# Mutating a helical minibinder against a Bacillota nucleotidyltransferase

The binder covers a mostly helical surface of a Bacillota nucleotidyltransferase, running from a proline-containing loop, across a hydrophobic patch, to a cluster of acidic side chains. Two binder helices lie against it, with the first making most of the contacts.

Target sequence: MTKKYIMFLEDILKCIDKIEEYTKGMDFEKFRNNQLVIDAVIRNLEVIGEASKYVPDEIRESYPSVPWKSMIGLRNILIHEYFGIDEEIVWEIVSSDLKKIKPVIEEIIRNS

Starting binder: NEEELSESEMAELESEMWLLRILFKIFKKRYRKIKAENPGDEEQTEKELKELFKEMEKPLSKFLAELLSESRQ

In silico complex, binder last:
């Protein structure tokens, strides 16, 4: 039996790690003035949302503190560019919201 | 008596408000920009606000459908 969903959880964790690496030592002013980092962060947020689609409902229901549907929805907004999410909003996601998600993803992998 | 959400349902609702808060931040920034670009012109402001609501309808509706999905279970 393969637990293929574990590799999608690992993809999510890898993307969070990359975002943390790319923004290490930055404040918002440095972030907003670095378009390369902004683009890289946005791409990793898109991968997080895509990978979330493939985590089984059983797992997602067991860990409802992870905003699975919101992460998928954020990807949909980012790829469609309905009204352009800006650097300040991306920064708030990166600097605050993702920090709460990471330890739960690690826990899911540990318990699998 | 089933009027209250279970602990799990409440946790899901709380965590999934995340994208709605993001959409609201986007709306607030666009609303402020529309007001700032049209000082004293209520007619143009209303026109642009109607366009803003129309633009936000699709991502909001898509997310709400996902949140209320028929795939419950």
């Amino acid at each position: 039996m393969t637990k293929k969903y574990i590799m999608f959880l690992e993809d999510i964790l890898k993307c969070i790690d990359k975002i943390e690496e790319y923004t290490k030592g930055m404040d918002f002013e440095k972030f907003r003035n670095n378009q390369l980092v902004i683009d890289a962060v946005i791409r990793n947020l898109e991968v997080i949302g895509e990978a979330s689609k493939y985590v089984p409902d059983e797992i997602r229901e067991s860990y409802p503190s992870v905003p699975w549907k919101s992460m998928i929805g954020l990807r949909n907004i980012l790829i469609h560019e309905y009204f352009g999410i800006d650097e300040e909003i991306v920064w708030e996601i990166v600097s605050s919201d993702l920090k709460k998600i990471k330890p739960v993803i690690e826990e899911i992998i540990r318990n699998s | 008596n089933e009027e209250e959400l279970s602990e799990s349902e409440m946790a899901e609702l709380e965590s999934e408000m995340w994208l709605l808060r993001i959409l609201f931040k986007i709306f607030k920034k666009r609303y402020r920009k529309i007001k700032a670009e049209n000082p004293g012109d209520e007619e143009q402001t209303e026109k642009e606000l109607k366009e803003l609501f129309k633009e936000m309808e699709k991502p909001l509706s898509k997310f709400l459908a996902e949140l209320l999905s028929e795939s419950r279970q």

All structures and effects here are computed, by comparing predicted interfaces, and none is measured. Each mutant is built on the running best and judged against it.

## 1. E12K/E16R/P59K/K62R

Q: Binder E12 forms a salt bridge with target K69, while E16 hydrogen-bonds to the target's W68–S70 backbone and to S70. P59 rests on target Y82 and F83, and K62 grazes N76 and H80. What if all four are replaced by basic residues?

A: The predicted loss is large, and no reliable pose emerges. Reversing two charges beside target K69 probably turns attraction into repulsion.

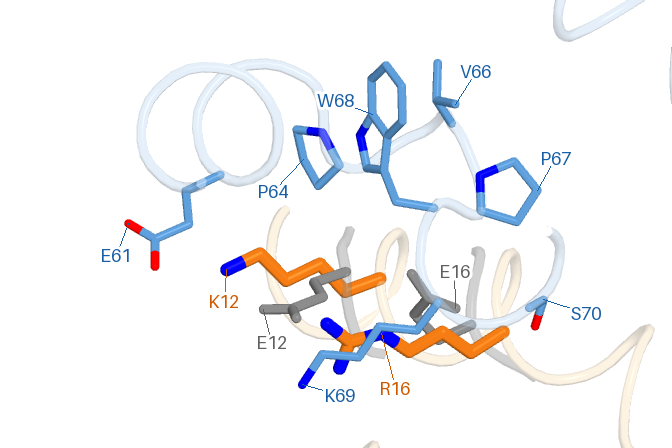
E16R and E12K near target W68, K69 and S70, with old side chains gray, new ones orange and target residues blue. Dashes in these pictures mark polar contacts in a single prediction; the text counts only contacts that most of the models share.

## 2. E12R/S15V/L19N/F63E

Q: Besides E12, this changes S15, which hydrogen-bonds to the target's P64 backbone; L19, which lies against target S70, G73, L74 and I77; and F63, which touches K69 and S70. How does it fare?

A: It is predicted to be strongly deleterious, with no dependable binding mode. Losing a salt bridge, a hydroxyl and hydrophobic packing could each contribute.

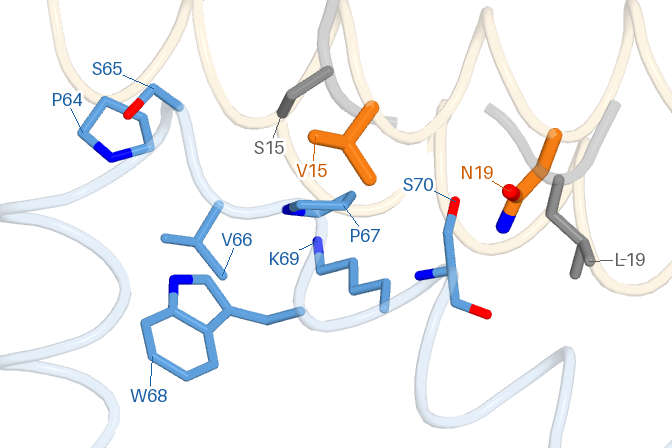
S15V and L19N, overlaid on the earlier pose, beside target P64–S70.

## 3. M56I/F63H/L67V/E70D

Q: Binder M56 contacts target F83, F63 meets K69 and S70, and L67 leans on K69. Binder E70 has no steady partner. What do these substitutions do?

A: The mutant is predicted to bind more tightly and becomes the running best, carrying all four mutations forward. H63 keeps the ring's packing and adds a hydrogen bond to target S70, a plausible but unisolated source of the gain. I56 still meets F83, V67 only brushes K69, and D70 remains unengaged.

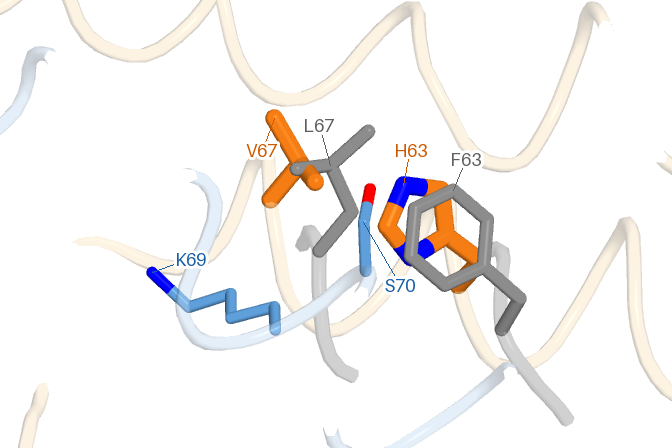
F63H and L67V beside target K69 and S70.

## 4. E16I/K25E/I26V/P59R

Q: E16 holds the target's W68–S70 backbone, K25 pairs with target E92, I26 touches F83 and I85, and P59 touches F83. Can they be exchanged together?

A: The predicted effect is strongly negative, and the binder cannot be placed with confidence. Isoleucine cannot make E16's side-chain hydrogen bonds, and E25 would face a like charge.

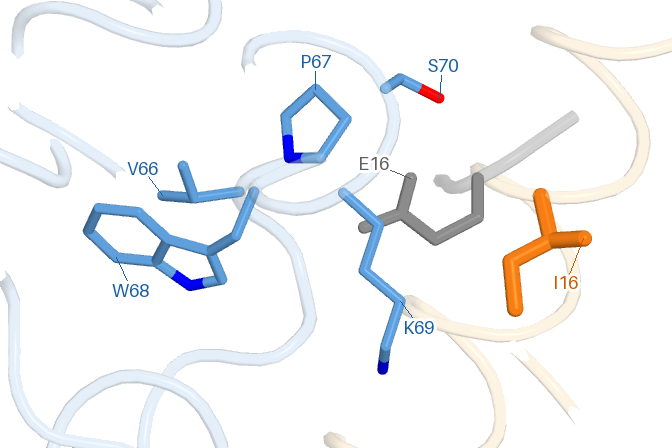
E16I, overlaid on the earlier pose, near target W68, K69 and S70.

## 5. I22L/E55A/P59I/R72Y

Q: Binder I22 sits against target L74 and I93, and P59 against F83. E55 skims target Y82 and F83, and R72 skims E61. What happens with more hydrophobic replacements?

A: A large loss is predicted. L22 trades target L74 for I89, A55 and I59 nestle against F83, and Y72 reaches P56. Binder K29 stops packing against target D86, E88 and I89. The binder may have shifted, though the contacts do not clearly explain so large a drop.

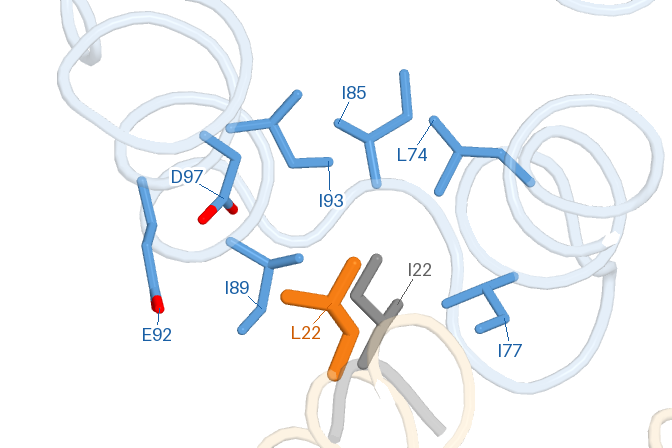
I22L among target L74, I89 and I93.

## 6. S15F/K29W

Q: S15 hydrogen-bonds to the target's P64 backbone, and K29 forms salt bridges with target D86 and E88. How do aromatic rings fare here?

A: This mutant is predicted to bind far more weakly and has no trustworthy pose. Both polar interactions are forfeited, and phenylalanine may crowd the target loop.

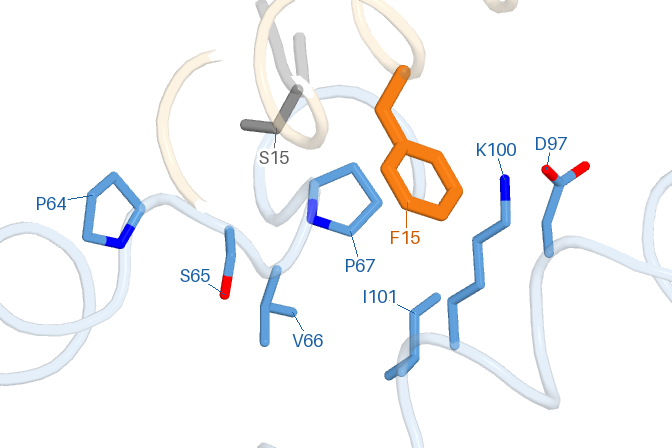
S15F beside target P64, S65 and P67.

## 7. A11R/E66Q

Q: Binder A11 touches target P64, and E66 lies against target K69. What follows from lengthening one and neutralizing the other?

A: The pair is predicted to be neutral, so the running best stands. R11 reaches target S65 as well as P64, and Q66 stays against K69. Position 11 seems roomy, and 66 appears not to need its charge.

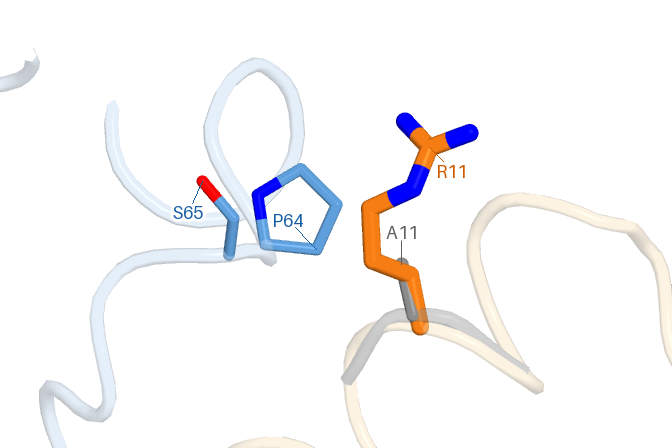
A11R next to target P64 and S65.

## 8. S15Q/R30L

Q: S15 tucks against the target's P64–P67 loop, and R30 contacts target F83. What do glutamine and leucine bring?

A: They bring a large predicted loss and an uncertain pose. Glutamine can hydrogen-bond but may be too long for serine's place, although R30L could share the blame.

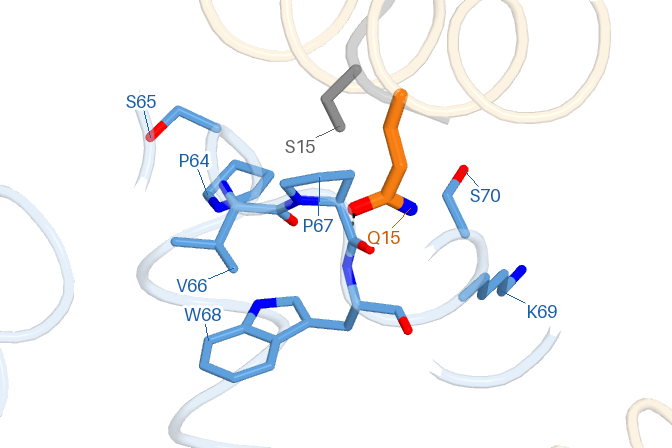
S15Q alongside target P64–S70.

## 9. S15I/E16Q

Q: Binder S15 and E16 both hydrogen-bond to the target backbone, at P64 and W68–S70 respectively. What if both change?

A: The result is predicted to be severely deleterious, leaving no credible pose. Isoleucine lacks the hydroxyl. Glutamine keeps glutamate's shape but loses its charge and one acceptor oxygen, which may matter opposite backbone NH groups.

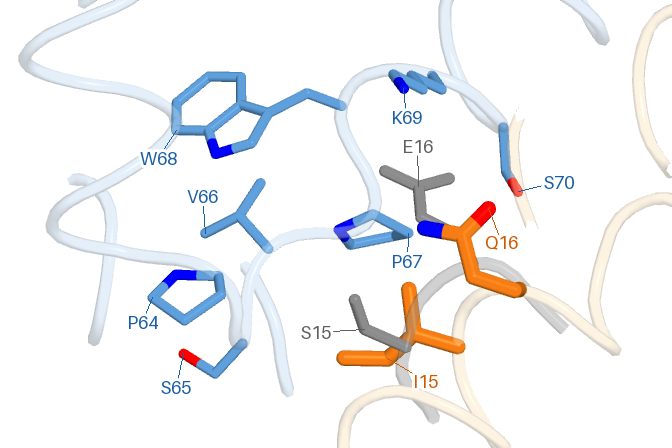
S15I and E16Q facing target P64–S70.

## 10. W18M/E66S

Q: Binder W18 spreads over target P67, S70, M71, L74, I93 and D97, hydrogen-bonding to the last. E66 touches target K69. How do smaller side chains compare?

A: The change is predicted to be beneficial, and both mutations join the running best. M18 retains only target P67, S70 and D97, while S66 still touches K69. Binder R21 gains a salt bridge to target D97, perhaps because the bulky ring is gone, though the two mutations cannot be separated. H63 loses its hydrogen bond to target S70, so that bond appears dispensable.

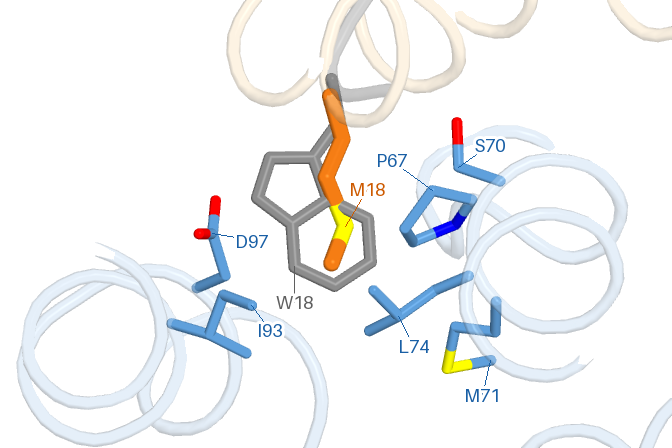
W18M near target P67, S70, L74 and D97.

## 11. S8K/L13F

Q: Binder S8 barely reaches target E61 and P64, and L13 makes no lasting contact. Does enlarging them matter?

A: The predicted effect is negligible, and neither mutation is kept. K8 meets target P64, F13 stays unengaged, and binder D70 picks up a salt bridge with target K69. Extra contacts at the rim apparently add little.

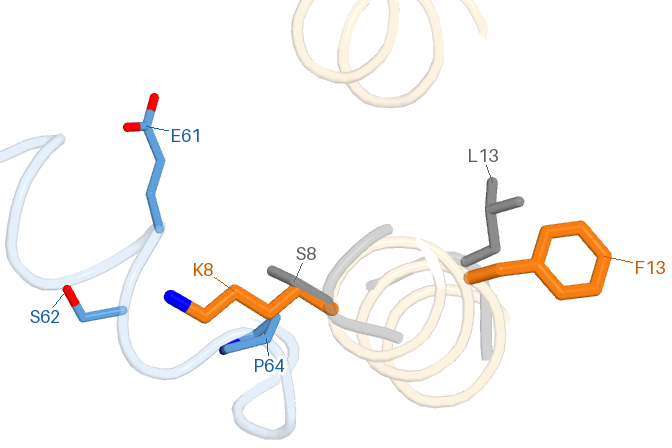
S8K and L13F, with target E61, S62 and P64.

## 12. K25L/P59L

Q: K25 lies on target I89 and pairs with E92, while P59 now just grazes target I77. What does leucine do at both?

A: The mutant is predicted to bind more weakly. L25 keeps target I89 but loses E92, and L59 packs against I77 and F83. Binder I26 moves from target I85 to I77, and K29 leaves I89. The added packing may not repay the missing salt bridge.

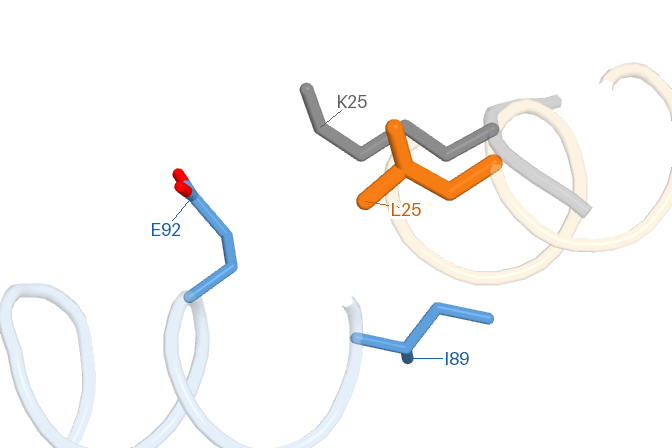
K25L beside target I89 and E92.

## 13. E16V/K29E/I56S/P59F

Q: E16 bonds to the target's W68–S70 backbone, K29 pairs with target D86 and E88, I56 contacts F83, and P59 skims I77. How does this combination fare?

A: The predicted loss is severe, with no convincing pose. Valine offers no side-chain hydrogen bonds, E29 would confront two acids, and S56 gives up hydrophobic bulk. Any of these could contribute.

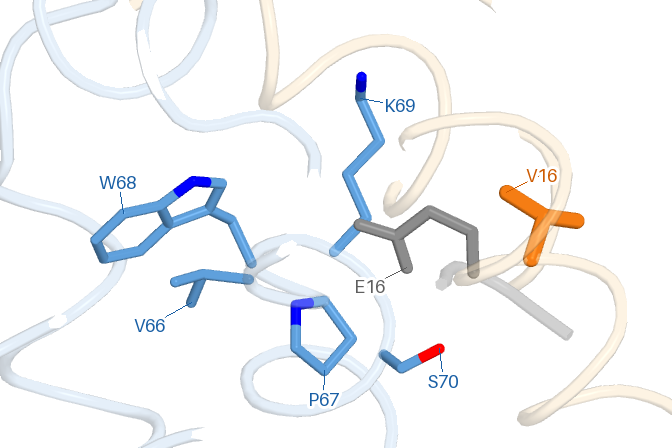
E16V, overlaid on the earlier pose, near target W68, K69 and S70.

## 14. E16I/R21P

Q: E16 hydrogen-bonds to the target's W68–S70 stretch, and R21 pairs with target D97. What do isoleucine and proline do?

A: They are predicted to be highly deleterious, and the binder's placement becomes unreliable. Both polar interactions are removed, and proline probably disrupts the binder's first helix.

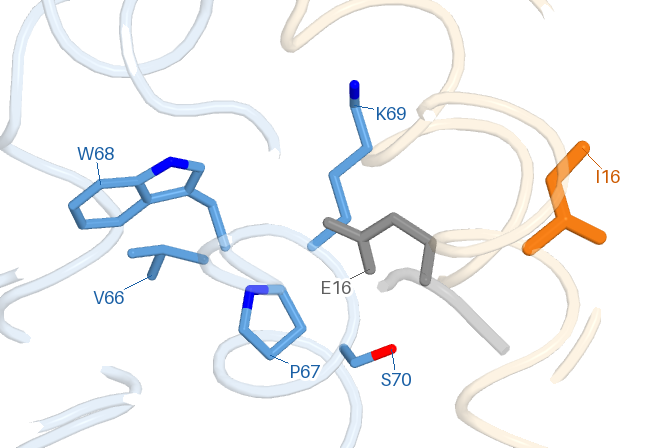
E16I, overlaid on the earlier pose, opposite target V66–S70.

## 15. L23Y/I26A

Q: Binder L23 touches target I77, and I26 touches F83 and I85. Can one grow while the other shrinks?

A: Binding is predicted to be much weaker, with no well-defined pose. Tyrosine may be too bulky or polar here, and alanine may leave a gap over the hydrophobic patch.

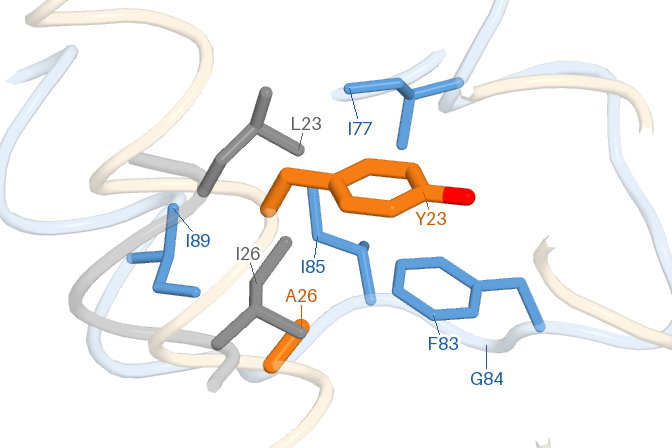
I26A and L23Y near target I77, F83 and I85.

## 16. E16Q/L19M/E55K/K58R

Q: E16 bonds to the target's W68–S70 backbone, and L19 lies against target S70, G73, L74 and I77. E55 brushes target F83, and K58 has no steady partner. What is the effect?

A: The predicted effect is strongly negative. M19 preserves leucine's contacts, K55 meets target F83, and R58 stays unengaged. Q16, however, only grazes target S70, and binder E12 loses its salt bridge to K69. The vanished hydrogen bonds at position 16 are the likeliest cause.

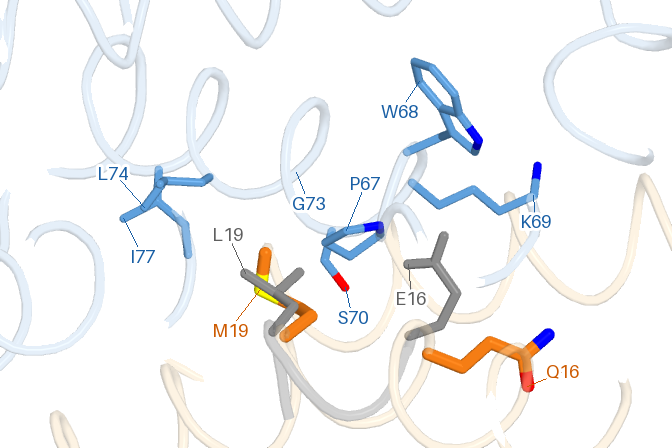
L19M and E16Q along target P67–I77.

## What this target wants

The best design overall is mutant 10, which carries W18M/M56I/F63H/E66S/L67V/E70D and has a confidently predicted interface.

Final binder: NEEELSESEMAELESEMMLLRILFKIFKKRYRKIKAENPGDEEQTEKELKELFKEIEKPLSKHLASVLSDSRQ

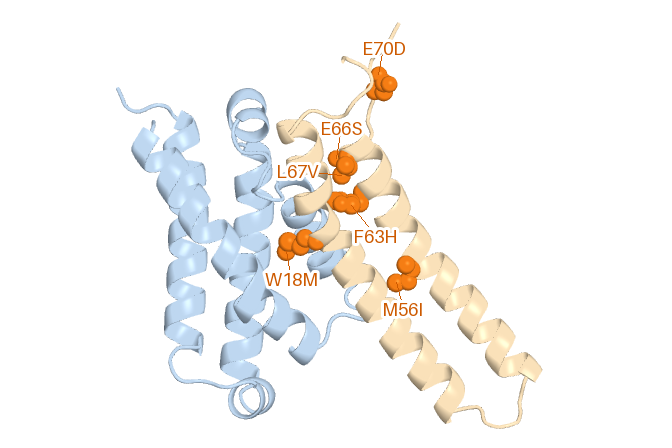
The final complex, with the target pale blue, the binder pale orange and side chains that differ from the start shown as orange spheres.

The predictions favor a small hydrogen-bond donor at binder position 15, against the target's P64 backbone, and a carboxylate at 16, against W68–S70. Every mutant replacing S15 or E16 shows a large predicted loss, though none changes either residue alone.

Along the rest of the first helix, they favor medium-sized hydrophobic side chains: M18 by target P67, with L19, I22, L23 and I26 over target L74, I77, F83, I85 and I93. Complementary charges flank this strip. Binder E12 meets target K69, and R21, K25 and K29 meet target D97, E92 and D86/E88 respectively.

On the second helix, the favored design places I56 against target F83, and H63 and S66 by K69. Binder positions 8, 11, 13 and 66 look tolerant. The predictions argue against enlarging position 15, removing the acid at 16, reversing or removing the paired charges, and putting proline in the first helix.